Q: What surface of the target does this binder cover?

A: The target is an antibiotic biosynthesis monooxygenase from Mycobacterium. The binder, an antibody Fv, covers parts of two helices, neighbouring acidic loops, a stretch of strand and the amino terminus. All structures and outcomes here are computed predictions, not experimental measurements.

Q: Here is the target: MTVTVTLELRFKPEEVAAGRELMGRTLEVTRAFEGNVRTYTLVDADDEAHWLIYEIWESVEADDAYRAFRAGEGKVTQLPPLLAAPPVKTRYVDSDI

And here is the starting Fv: VH: EVQLQQSGPELVQPGASVKISCKTSGYLLFGLIVHWVKQSHGKSLEWIGGIRFFNGGTSYKQSFKDKATLTVDKSSSTAYMELNSLTSEDSAVYYCATKGLAYWGQGTLVTVSA VL: DILLTQSPAILSVSPGERVSFSCRASQSDYNNHHWFQQRINGSPRLLIEYRPHRASGIPSRFSGSGSGTDFTLTINSVESEDIADYYCQQGYGSLRTFGSGTKLEIK

The two are predicted to dock like this:
């Protein structure tokens, strides 16, 4: 079963340009990670520092493997200093409606 | 771009084992799964299993759990499949494939002599 | 167990005709449906990934469609280079399953 994951990011206002460049490289890896069906980068229309990363994964296993990669070898140590708040990750399953 | 180079053809006796290699090259190997697929002459493709490079995690089709063993060597970017206790039913072309089956090796012919 | 049923085993059409390949899955799994082409003596080639998306470099005459458990590959105008076997494939969790294949012949 596919799963959808949202990752809400709030950059420090002065770090938006750096965050944009870092996320470009980071999401290239995400899109290449096997099991990623699609990843969208969404920016709040009223706040350029507020982003939503919208990811579709083919299974819970694929998402779990990706998160394990990012917790270890693939850790993005450059991201936390750019953020005004911790990222918020939420995982969803499809509804029947 | 991902490229897959498989080891050459094997002629083996019944009861023996064979180990096929699949050397991968290219982009971001750690996130990839190497899948193995069997194709007997004139027959359909049959998925055997897959192994994820960064952690060695494996999944197998139930019918292959006692037949195939998948491993990886990250230092050489090479995946392996070992087939044990070979019979004539195991004679086939075996493919490795990766990145959601988008990239395929050239195939390795295994012939189990009678 | 996920089973993929492809029928018919052989399709025979004239150049320029539209052809459709059918695949039925025993269970649905969102967009985890794919189509492959295999020419004689060749490795399989990905055509449609995560239905309905064409893989990189695939001509626009190929399209994938379907919902639920019924899936279709269509070639709008068949060309001689399209002579091949065609397989559907579904993922379910970490498992993968191929259909039995349909051979395309050109009259």
């Amino acid at each position: 079963m596919t799963v959808t994951v949202t990752l809400e990011l709030r950059f420090k206002p002065e770090e938006v340009a750096a965050g944009r460049e870092l996320m470009g490289r980071t999401l290239e890896v995400t899109r290449a990670f096997e099991g990623n069906v699609r990843t969208y980068t969404l920016v709040d229309a009223d706040d350029e520092a507020h982003w939503l990363i919208y990811e579709i994964w083919e299974s819970v296993e694929a998402d779990d493997a990706y998160r394990a990669f990012r917790a270890g070898e693939g850790k993005v140590t450059q991201l936390p200093p750019l953020l005004a708040a911790p990222p918020v990750k939420t995982r969803y399953v499809d509804s029947d409606i | 771009e991902v490229q897959l180079q498989q080891s050459g053809p094997e002629l083996v006796q019944p009861g023996a084992s064979v180990k096929i290699s699949c050397k991968t090259s290219g982009y971001l190997l750690f996130g990839l799964i190497v899948h193995w697929v069997k194709q007997s002459h004139g027959k359909s493709l049959e998925w055997i299993g897959g192994i994820r490079f960064f952690n060695g995690g494996t999944s197998y089709k139930q019918s292959f759990k006692d037949k195939a063993t998948l491993t990886v060597d990250k230092s050489s970017s090479t995946a392996y499949m070992e087939l044990n206790s070979l019979t004539s039913e195991d004679s086939a072309v075996y493919y490795c494939a990766t990145k959601g089956l988008a990239y395929w090796g050239q195939g390795t012919l295994v012939t189990v002599s009678a | 167990d996920i089973l993929l049923t492809q029928s018919p085993a052989i399709l025979s059409v004239s150049p320029g005709e539209r052809v459709s390949f059918s695949c039925r899955a025993s269970q649905s799994d969102y967009n985890n449906h794919h189509w492959f082409q295999q020419r004689i003596n060749g490795s399989p080639r990905l055509l449609i990934e995560y239905r309905p998306h064409r893989a990189s470099g695939i001509p626009s005459r190929f399209s994938g469609s379907g919902s639920g458990t019924d899936f279709t590959l269509t070639i709008n105008s068949v060309e001689s280079e399209d002579i091949a076997d065609y397989y559907c494939q579904q993922g379910y969790g970490s498992l993968r399953t191929f259909g039995s294949g349909t051979k395309l012949e050109i009259k």

Numbering is sequential along each chain. Each trial is compared with the baseline, the best design so far. Is heavy-chain G to S at position 100 predicted to improve or worsen binding?

A: It is predicted to improve it, and the swap enters the baseline. This CDR-H3 residue hydrogen-bonds through its backbone to target E34 both before and after, so the contacts don't explain the gain. Serine is less flexible than glycine and may steady the loop.

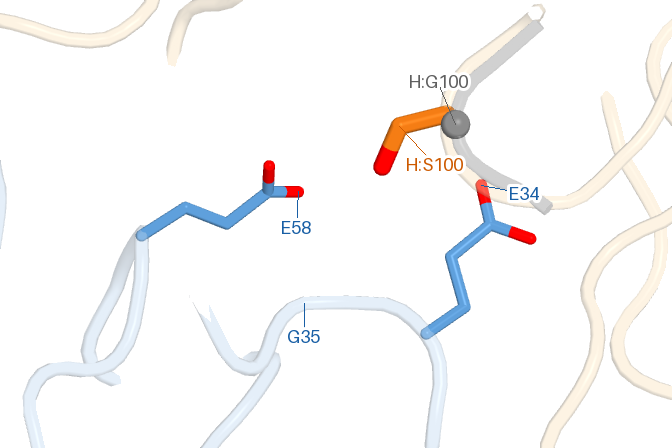
Heavy-chain G to S at position 100 near target E34, G35 and E58, with the old side chain gray, the new one orange and target residues blue. Each close-up shows one of several predicted models, with close polar atoms joined by dashes; only those that persist from model to model count as bonds in the text.

Q: Would heavy-chain F to I at position 54 be preferred over the baseline?

A: No, the baseline is predicted to bind better. In CDR-H2, the phenylalanine rests against target F33 and F69, while isoleucine reaches only F69. Heavy-chain R52 also loses its hydrogen bond to the target's E34 backbone, and heavy-chain L28 leaves target E28. A broad ring probably spans this aromatic patch better than a short, branched side chain.

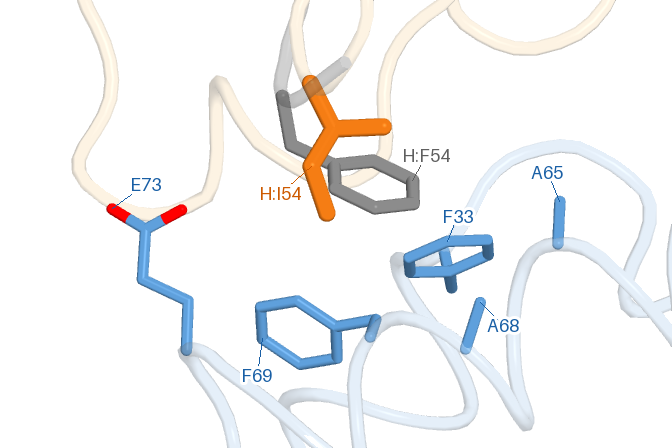
Heavy-chain F to I at position 54, with target F33, A65 and F69.

Q: How would you classify light-chain Y to V at position 50: enhancing, neutral or detrimental?

A: Detrimental to predicted affinity. This CDR-L2 tyrosine lies against target V37 and hydrogen-bonds to E58. Valine keeps V37 and reaches target T2, but has no hydroxyl to offer. Heavy-chain S100 and light-chain N32 pick up bonds to E58, while heavy-chain R52 loses its hold on target F33, E34 and A65. The new contacts apparently fail to repay the losses.

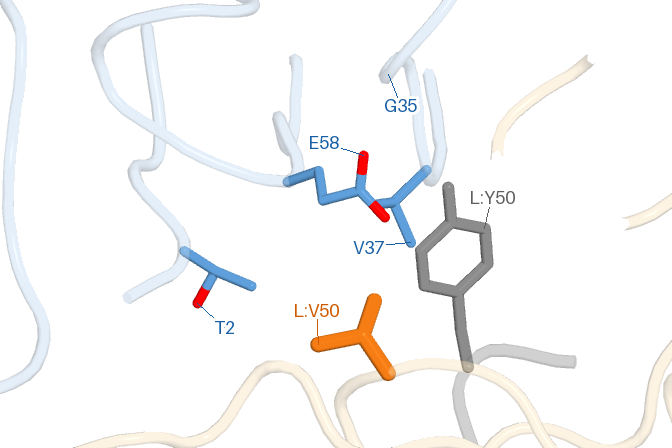
Light-chain Y to V at position 50, with target T2, V37 and E58.

Q: Summarise the consequence of heavy-chain L to F at position 28.

A: Predicted binding is about the same, so leucine stays. In CDR-H1 it sits against E28, V29 and A32 on a target helix. Phenylalanine keeps V29 and trades the others for F69, which looks like an even exchange.

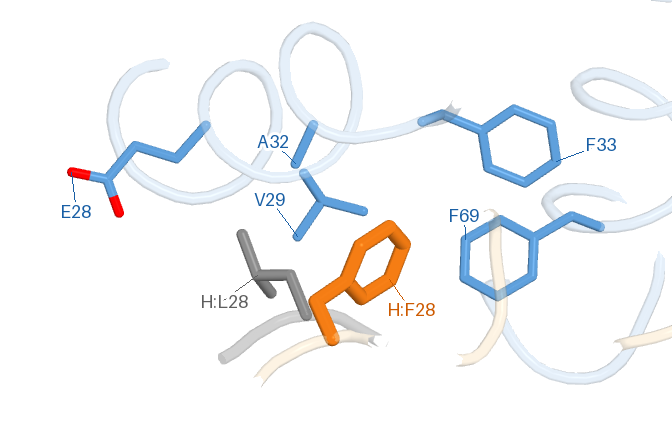
Heavy-chain L to F at position 28, with target E28, V29, A32 and F69.

Q: Would light-chain R to Y at position 96 make the binder better?

A: Probably not; it looks worse in the prediction. The CDR-L3 arginine forms a salt bridge with target E58, whereas tyrosine only grazes E34 and E58. Light-chain Y50 gains some packing against E58, but this acidic spot seems to favor a positive charge.

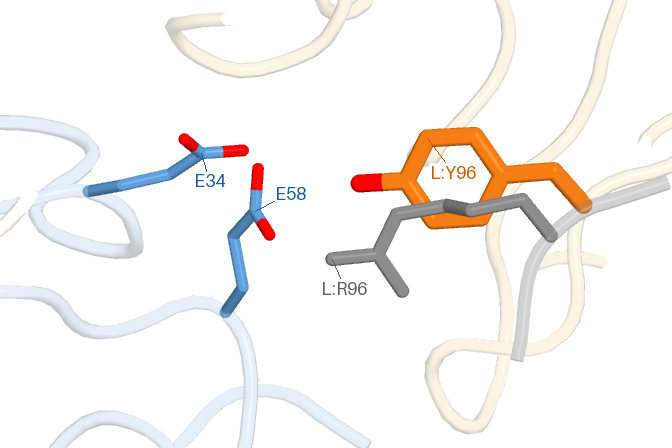
Light-chain R to Y at position 96, with target E34 and E58.

Q: Take heavy-chain I to V at position 33, heavy-chain T to Y at position 98 and light-chain G to A at position 93 together. Does the binder become less sticky?

A: Yes, it is predicted to be far less sticky, and none is kept. In CDR-H1, valine still lies against target E34 but lacks the backbone hydrogen bond that isoleucine makes. The CDR-H3 threonine only brushes E34, and tyrosine finds no lasting partner. Light-chain position 93 stays marginal. Heavy-chain R52 loses target F33 and the E34 backbone, although light-chain R96 gains a salt bridge to E34. Disturbed hydrogen bonding around E34 may matter, but no single swap can be blamed.

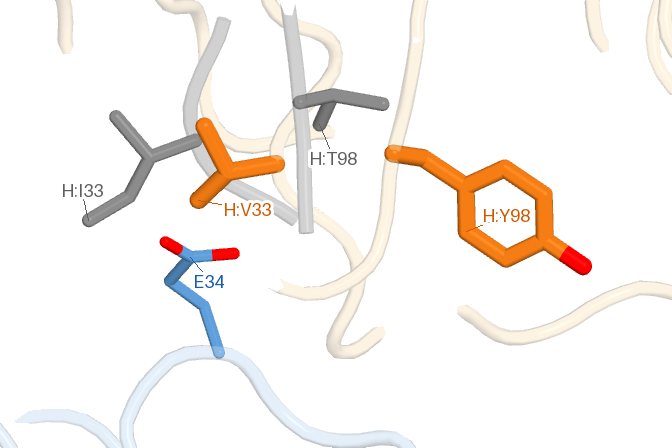
Heavy-chain I to V at position 33 and T to Y at position 98, with target E34.

Q: Do heavy-chain L to K at position 32, light-chain Y to F at position 50 and light-chain G to L at position 93 together improve or worsen binding?

A: They worsen predicted binding greatly, so the baseline stands. Phenylalanine keeps target V37 but, like valine earlier, cannot hydrogen-bond to E58. The other two positions have only glancing contacts before and after. CDR-H1 also rearranges: heavy-chain L28 leaves its target helix, while heavy-chain F30 engages target A32, F33 and E34. The missing hydroxyl is a plausible contributor, though this trial cannot isolate it.

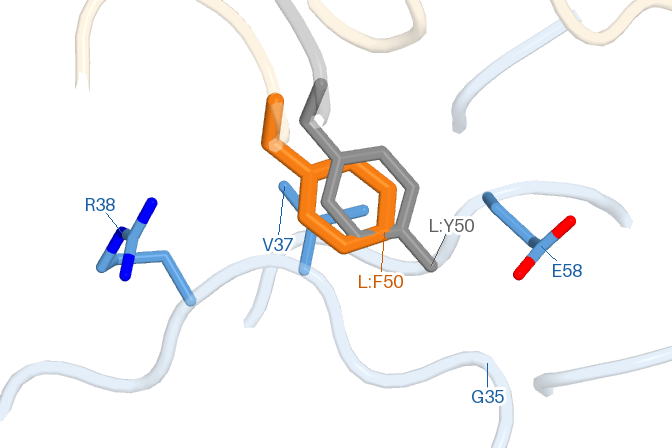
Light-chain Y to F at position 50, with target V37, R38 and E58.

Q: Would heavy-chain G to L at position 31 be preferred over the baseline?

A: Yes, it is predicted to bind better and is carried forward. The CDR-H1 glycine offers only a backbone-to-backbone hydrogen bond with target E34. Leucine preserves that and nestles among target V29, A32, F33 and F69. Heavy-chain L28 gives up its packing on the helix, and light-chain D29 gains a bond to the target's T2 backbone. Filling the hydrophobic patch is the likely benefit.

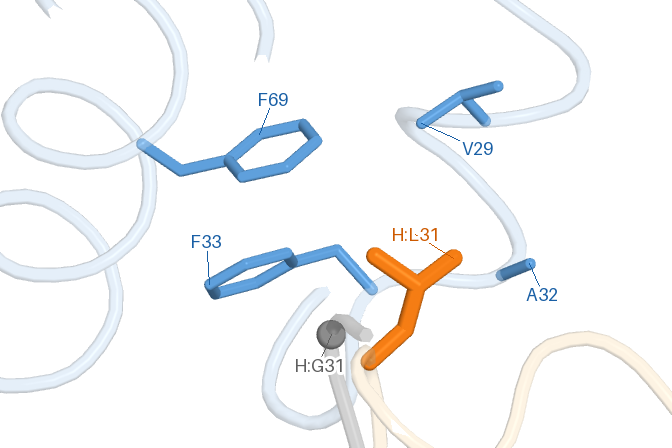
Heavy-chain G to L at position 31, with target V29, A32, F33 and F69.

Q: Is heavy-chain R to W at position 52 enhancing, neutral or detrimental?

A: It is predicted to be detrimental, so arginine stays. Here in CDR-H2, arginine lies along target F33 and A65, hydrogen-bonds to the E34 backbone and forms a salt bridge with E61. Tryptophan presses against F33, E34 and A65 but makes neither polar link. Bulk seems a poor substitute for a flexible, charged side chain here.

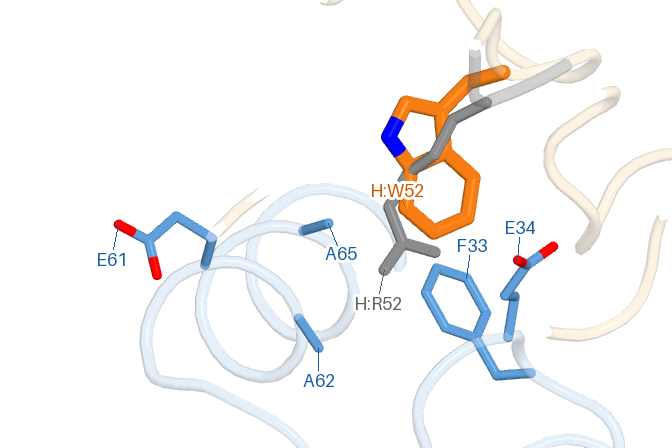
Heavy-chain R to W at position 52, with target F33, E34, E61 and A65.

Q: What does light-chain D to V at position 29 do to binding?

A: It reduces predicted binding and is dropped. The CDR-L1 aspartate touches target M1 and hydrogen-bonds to both the backbone and side chain of T2. Valine cannot accept those bonds and has no stable contact, which probably loosens the hold on the target's amino terminus.

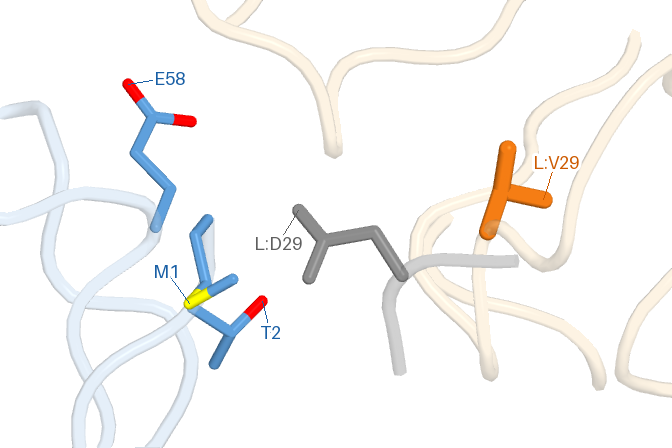
Light-chain D to V at position 29, with target M1 and T2.

Q: Would heavy-chain F to Y at position 30 make the binder better?

A: Probably not; predicted binding looks unchanged, and phenylalanine remains. Either ring in this CDR-H1 position rests on target F69, and the added hydroxyl finds no evident partner.

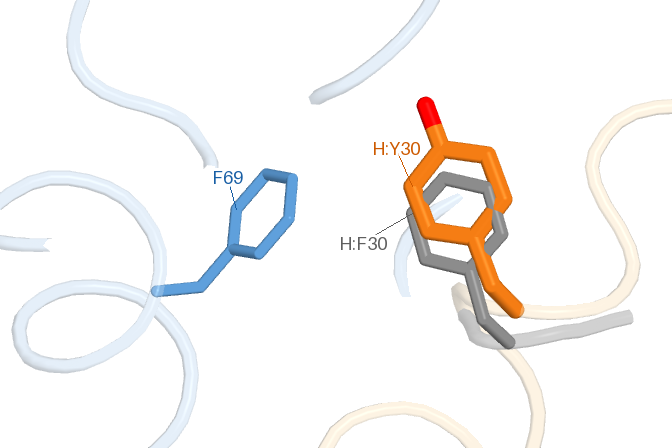
Heavy-chain F to Y at position 30, with target F69.

Q: With heavy-chain R to W at position 52, light-chain D to I at position 29 and light-chain Y to R at position 30, does the binder become less sticky?

A: Yes, far less sticky by prediction, so the baseline holds. The variant cannot be placed reliably on the target, leaving its contacts unknown. The swaps remove the arginine that bonds to target E34 and E61, the aspartate that bonds to T2, and a tyrosine lying against T2, V37 and I56. The first two losses echo earlier single swaps, but each one's share is uncertain.

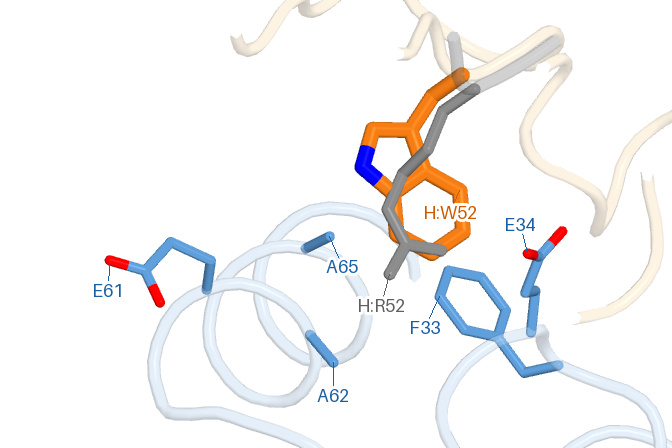
Heavy-chain R to W at position 52, with target F33, E34, E61 and A65.

Q: Does light-chain Y to L at position 30 improve or worsen binding?

A: Neither; it looks neutral in the prediction and is not adopted. Leucine trades the CDR-L1 tyrosine's contacts with target T2, V37 and I56 for M1, and light-chain D29 loses its bond to the T2 backbone. This edge of the interface seems to tolerate some rearrangement.

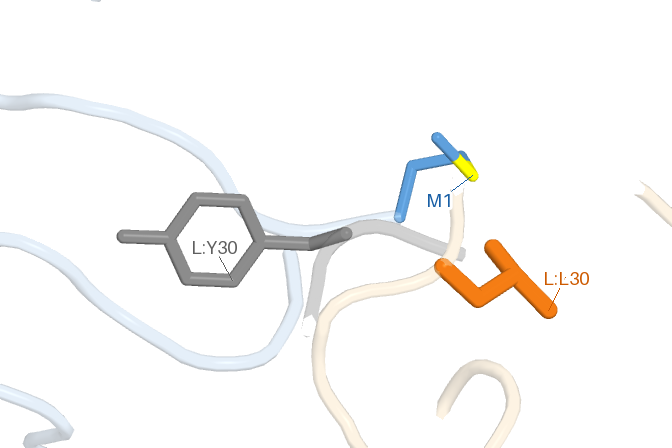
Light-chain Y to L at position 30 beside target M1, with the old binder laid onto the new pose.

Q: Would a variant with heavy-chain L to Y at position 28, heavy-chain I to K at position 33 and light-chain N to K at position 31 be preferred over the baseline?

A: Yes, it is predicted to bind better, and all three enter the baseline. The leucine by now only skims target A32, whereas tyrosine lies against E28 and A32 and hydrogen-bonds to E28. Heavy-chain K33 keeps isoleucine's packing and backbone bond with target E34. In CDR-L1, the asparagine has no steady partner, but lysine touches target T2 and forms a salt bridge with D94. Heavy-chain F30 also gains target E73, while heavy-chain R52 leaves F33. New partners for acidic residues plausibly help, though the credit cannot be divided.

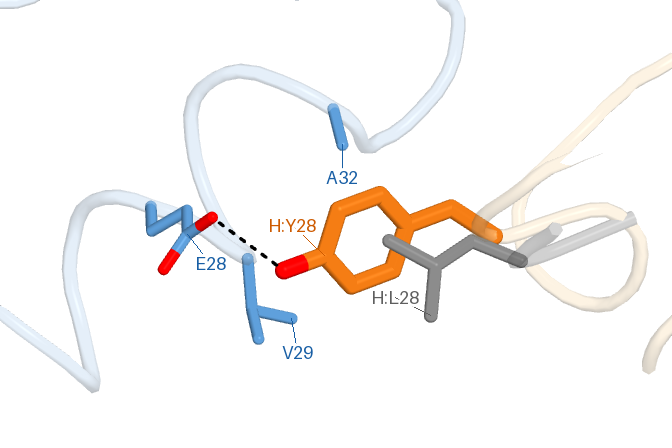
Heavy-chain L to Y at position 28, with target E28, V29 and A32.

Q: How would you classify heavy-chain R to W at position 52 combined with light-chain N to E at position 32 and light-chain H to L at position 33?

A: Detrimental in the prediction, and none is kept. Tryptophan packs broadly and hydrogen-bonds to target E61, but arginine's salt bridge and its bond to the E34 backbone are gone. The light-chain glutamate settles against target T2, which asparagine only brushes, and light-chain position 33 has no steady contact either way. Heavy-chain K33 picks up a salt bridge to E61, and heavy-chain Y27 and K99 bond to the target's A32 backbone, but heavy-chain Y28 loses its contacts. The result fits the other tryptophan trials without isolating a cause.

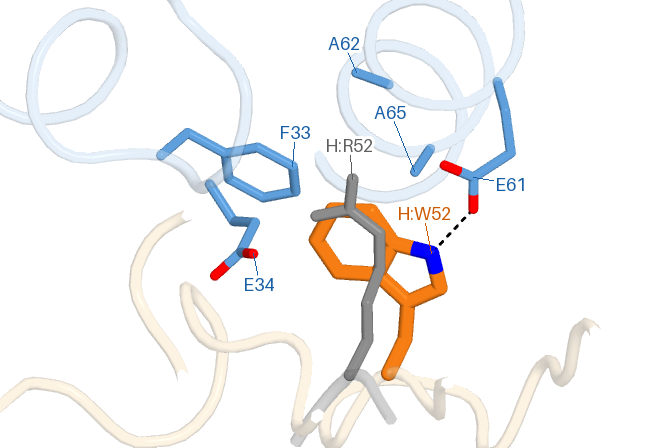
Heavy-chain R to W at position 52, with target F33, E34, E61 and A65.

Q: Which design is best overall?

A: The one combining heavy-chain Y28, L31, K33 and S100 with light-chain K31. It is predicted to bind far better than the start, with moderate confidence in the modelled interface.

Its sequence is: VH: EVQLQQSGPELVQPGASVKISCKTSGYYLFLLKVHWVKQSHGKSLEWIGGIRFFNGGTSYKQSFKDKATLTVDKSSSTAYMELNSLTSEDSAVYYCATKSLAYWGQGTLVTVSA VL: DILLTQSPAILSVSPGERVSFSCRASQSDYKNHHWFQQRINGSPRLLIEYRPHRASGIPSRFSGSGSGTDFTLTINSVESEDIADYYCQQGYGSLRTFGSGTKLEIK

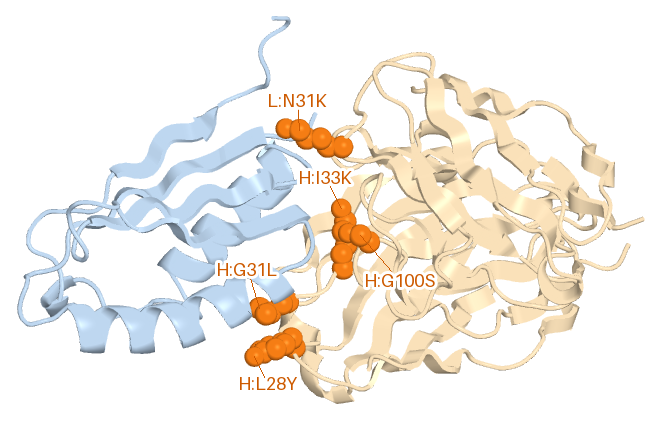
The whole final complex, with the target pale blue, the binder pale orange and side chains that differ from the start as orange spheres.

Q: What does this target want from a binder?

A: The predictions favor a hydrophobic core with polar partners around it. The patch of target V29, A32, F33 and F69 suits leucine at heavy-chain 31 and an aromatic ring at heavy-chain 54. Target E34 is held by heavy-chain H35 and the backbone at heavy-chain 31, 33, 99 and 100, where serine is preferred to glycine.

The acidic surface favors arginine at heavy-chain 52 for target E61, and arginine at light-chain 96 and tyrosine at light-chain 50 for E58. Aspartate at light-chain 29 suits target T2. Heavy-chain Y28, heavy-chain K33 and light-chain K31 are supported only as a group, while position 30 on each chain tolerates the conservative swap tried.

The predictions argue against shrinking the ring at heavy-chain 54, and against trading those charged or hydrogen-bonding side chains for hydrophobic or bulky uncharged ones, even when the replacement adds packing.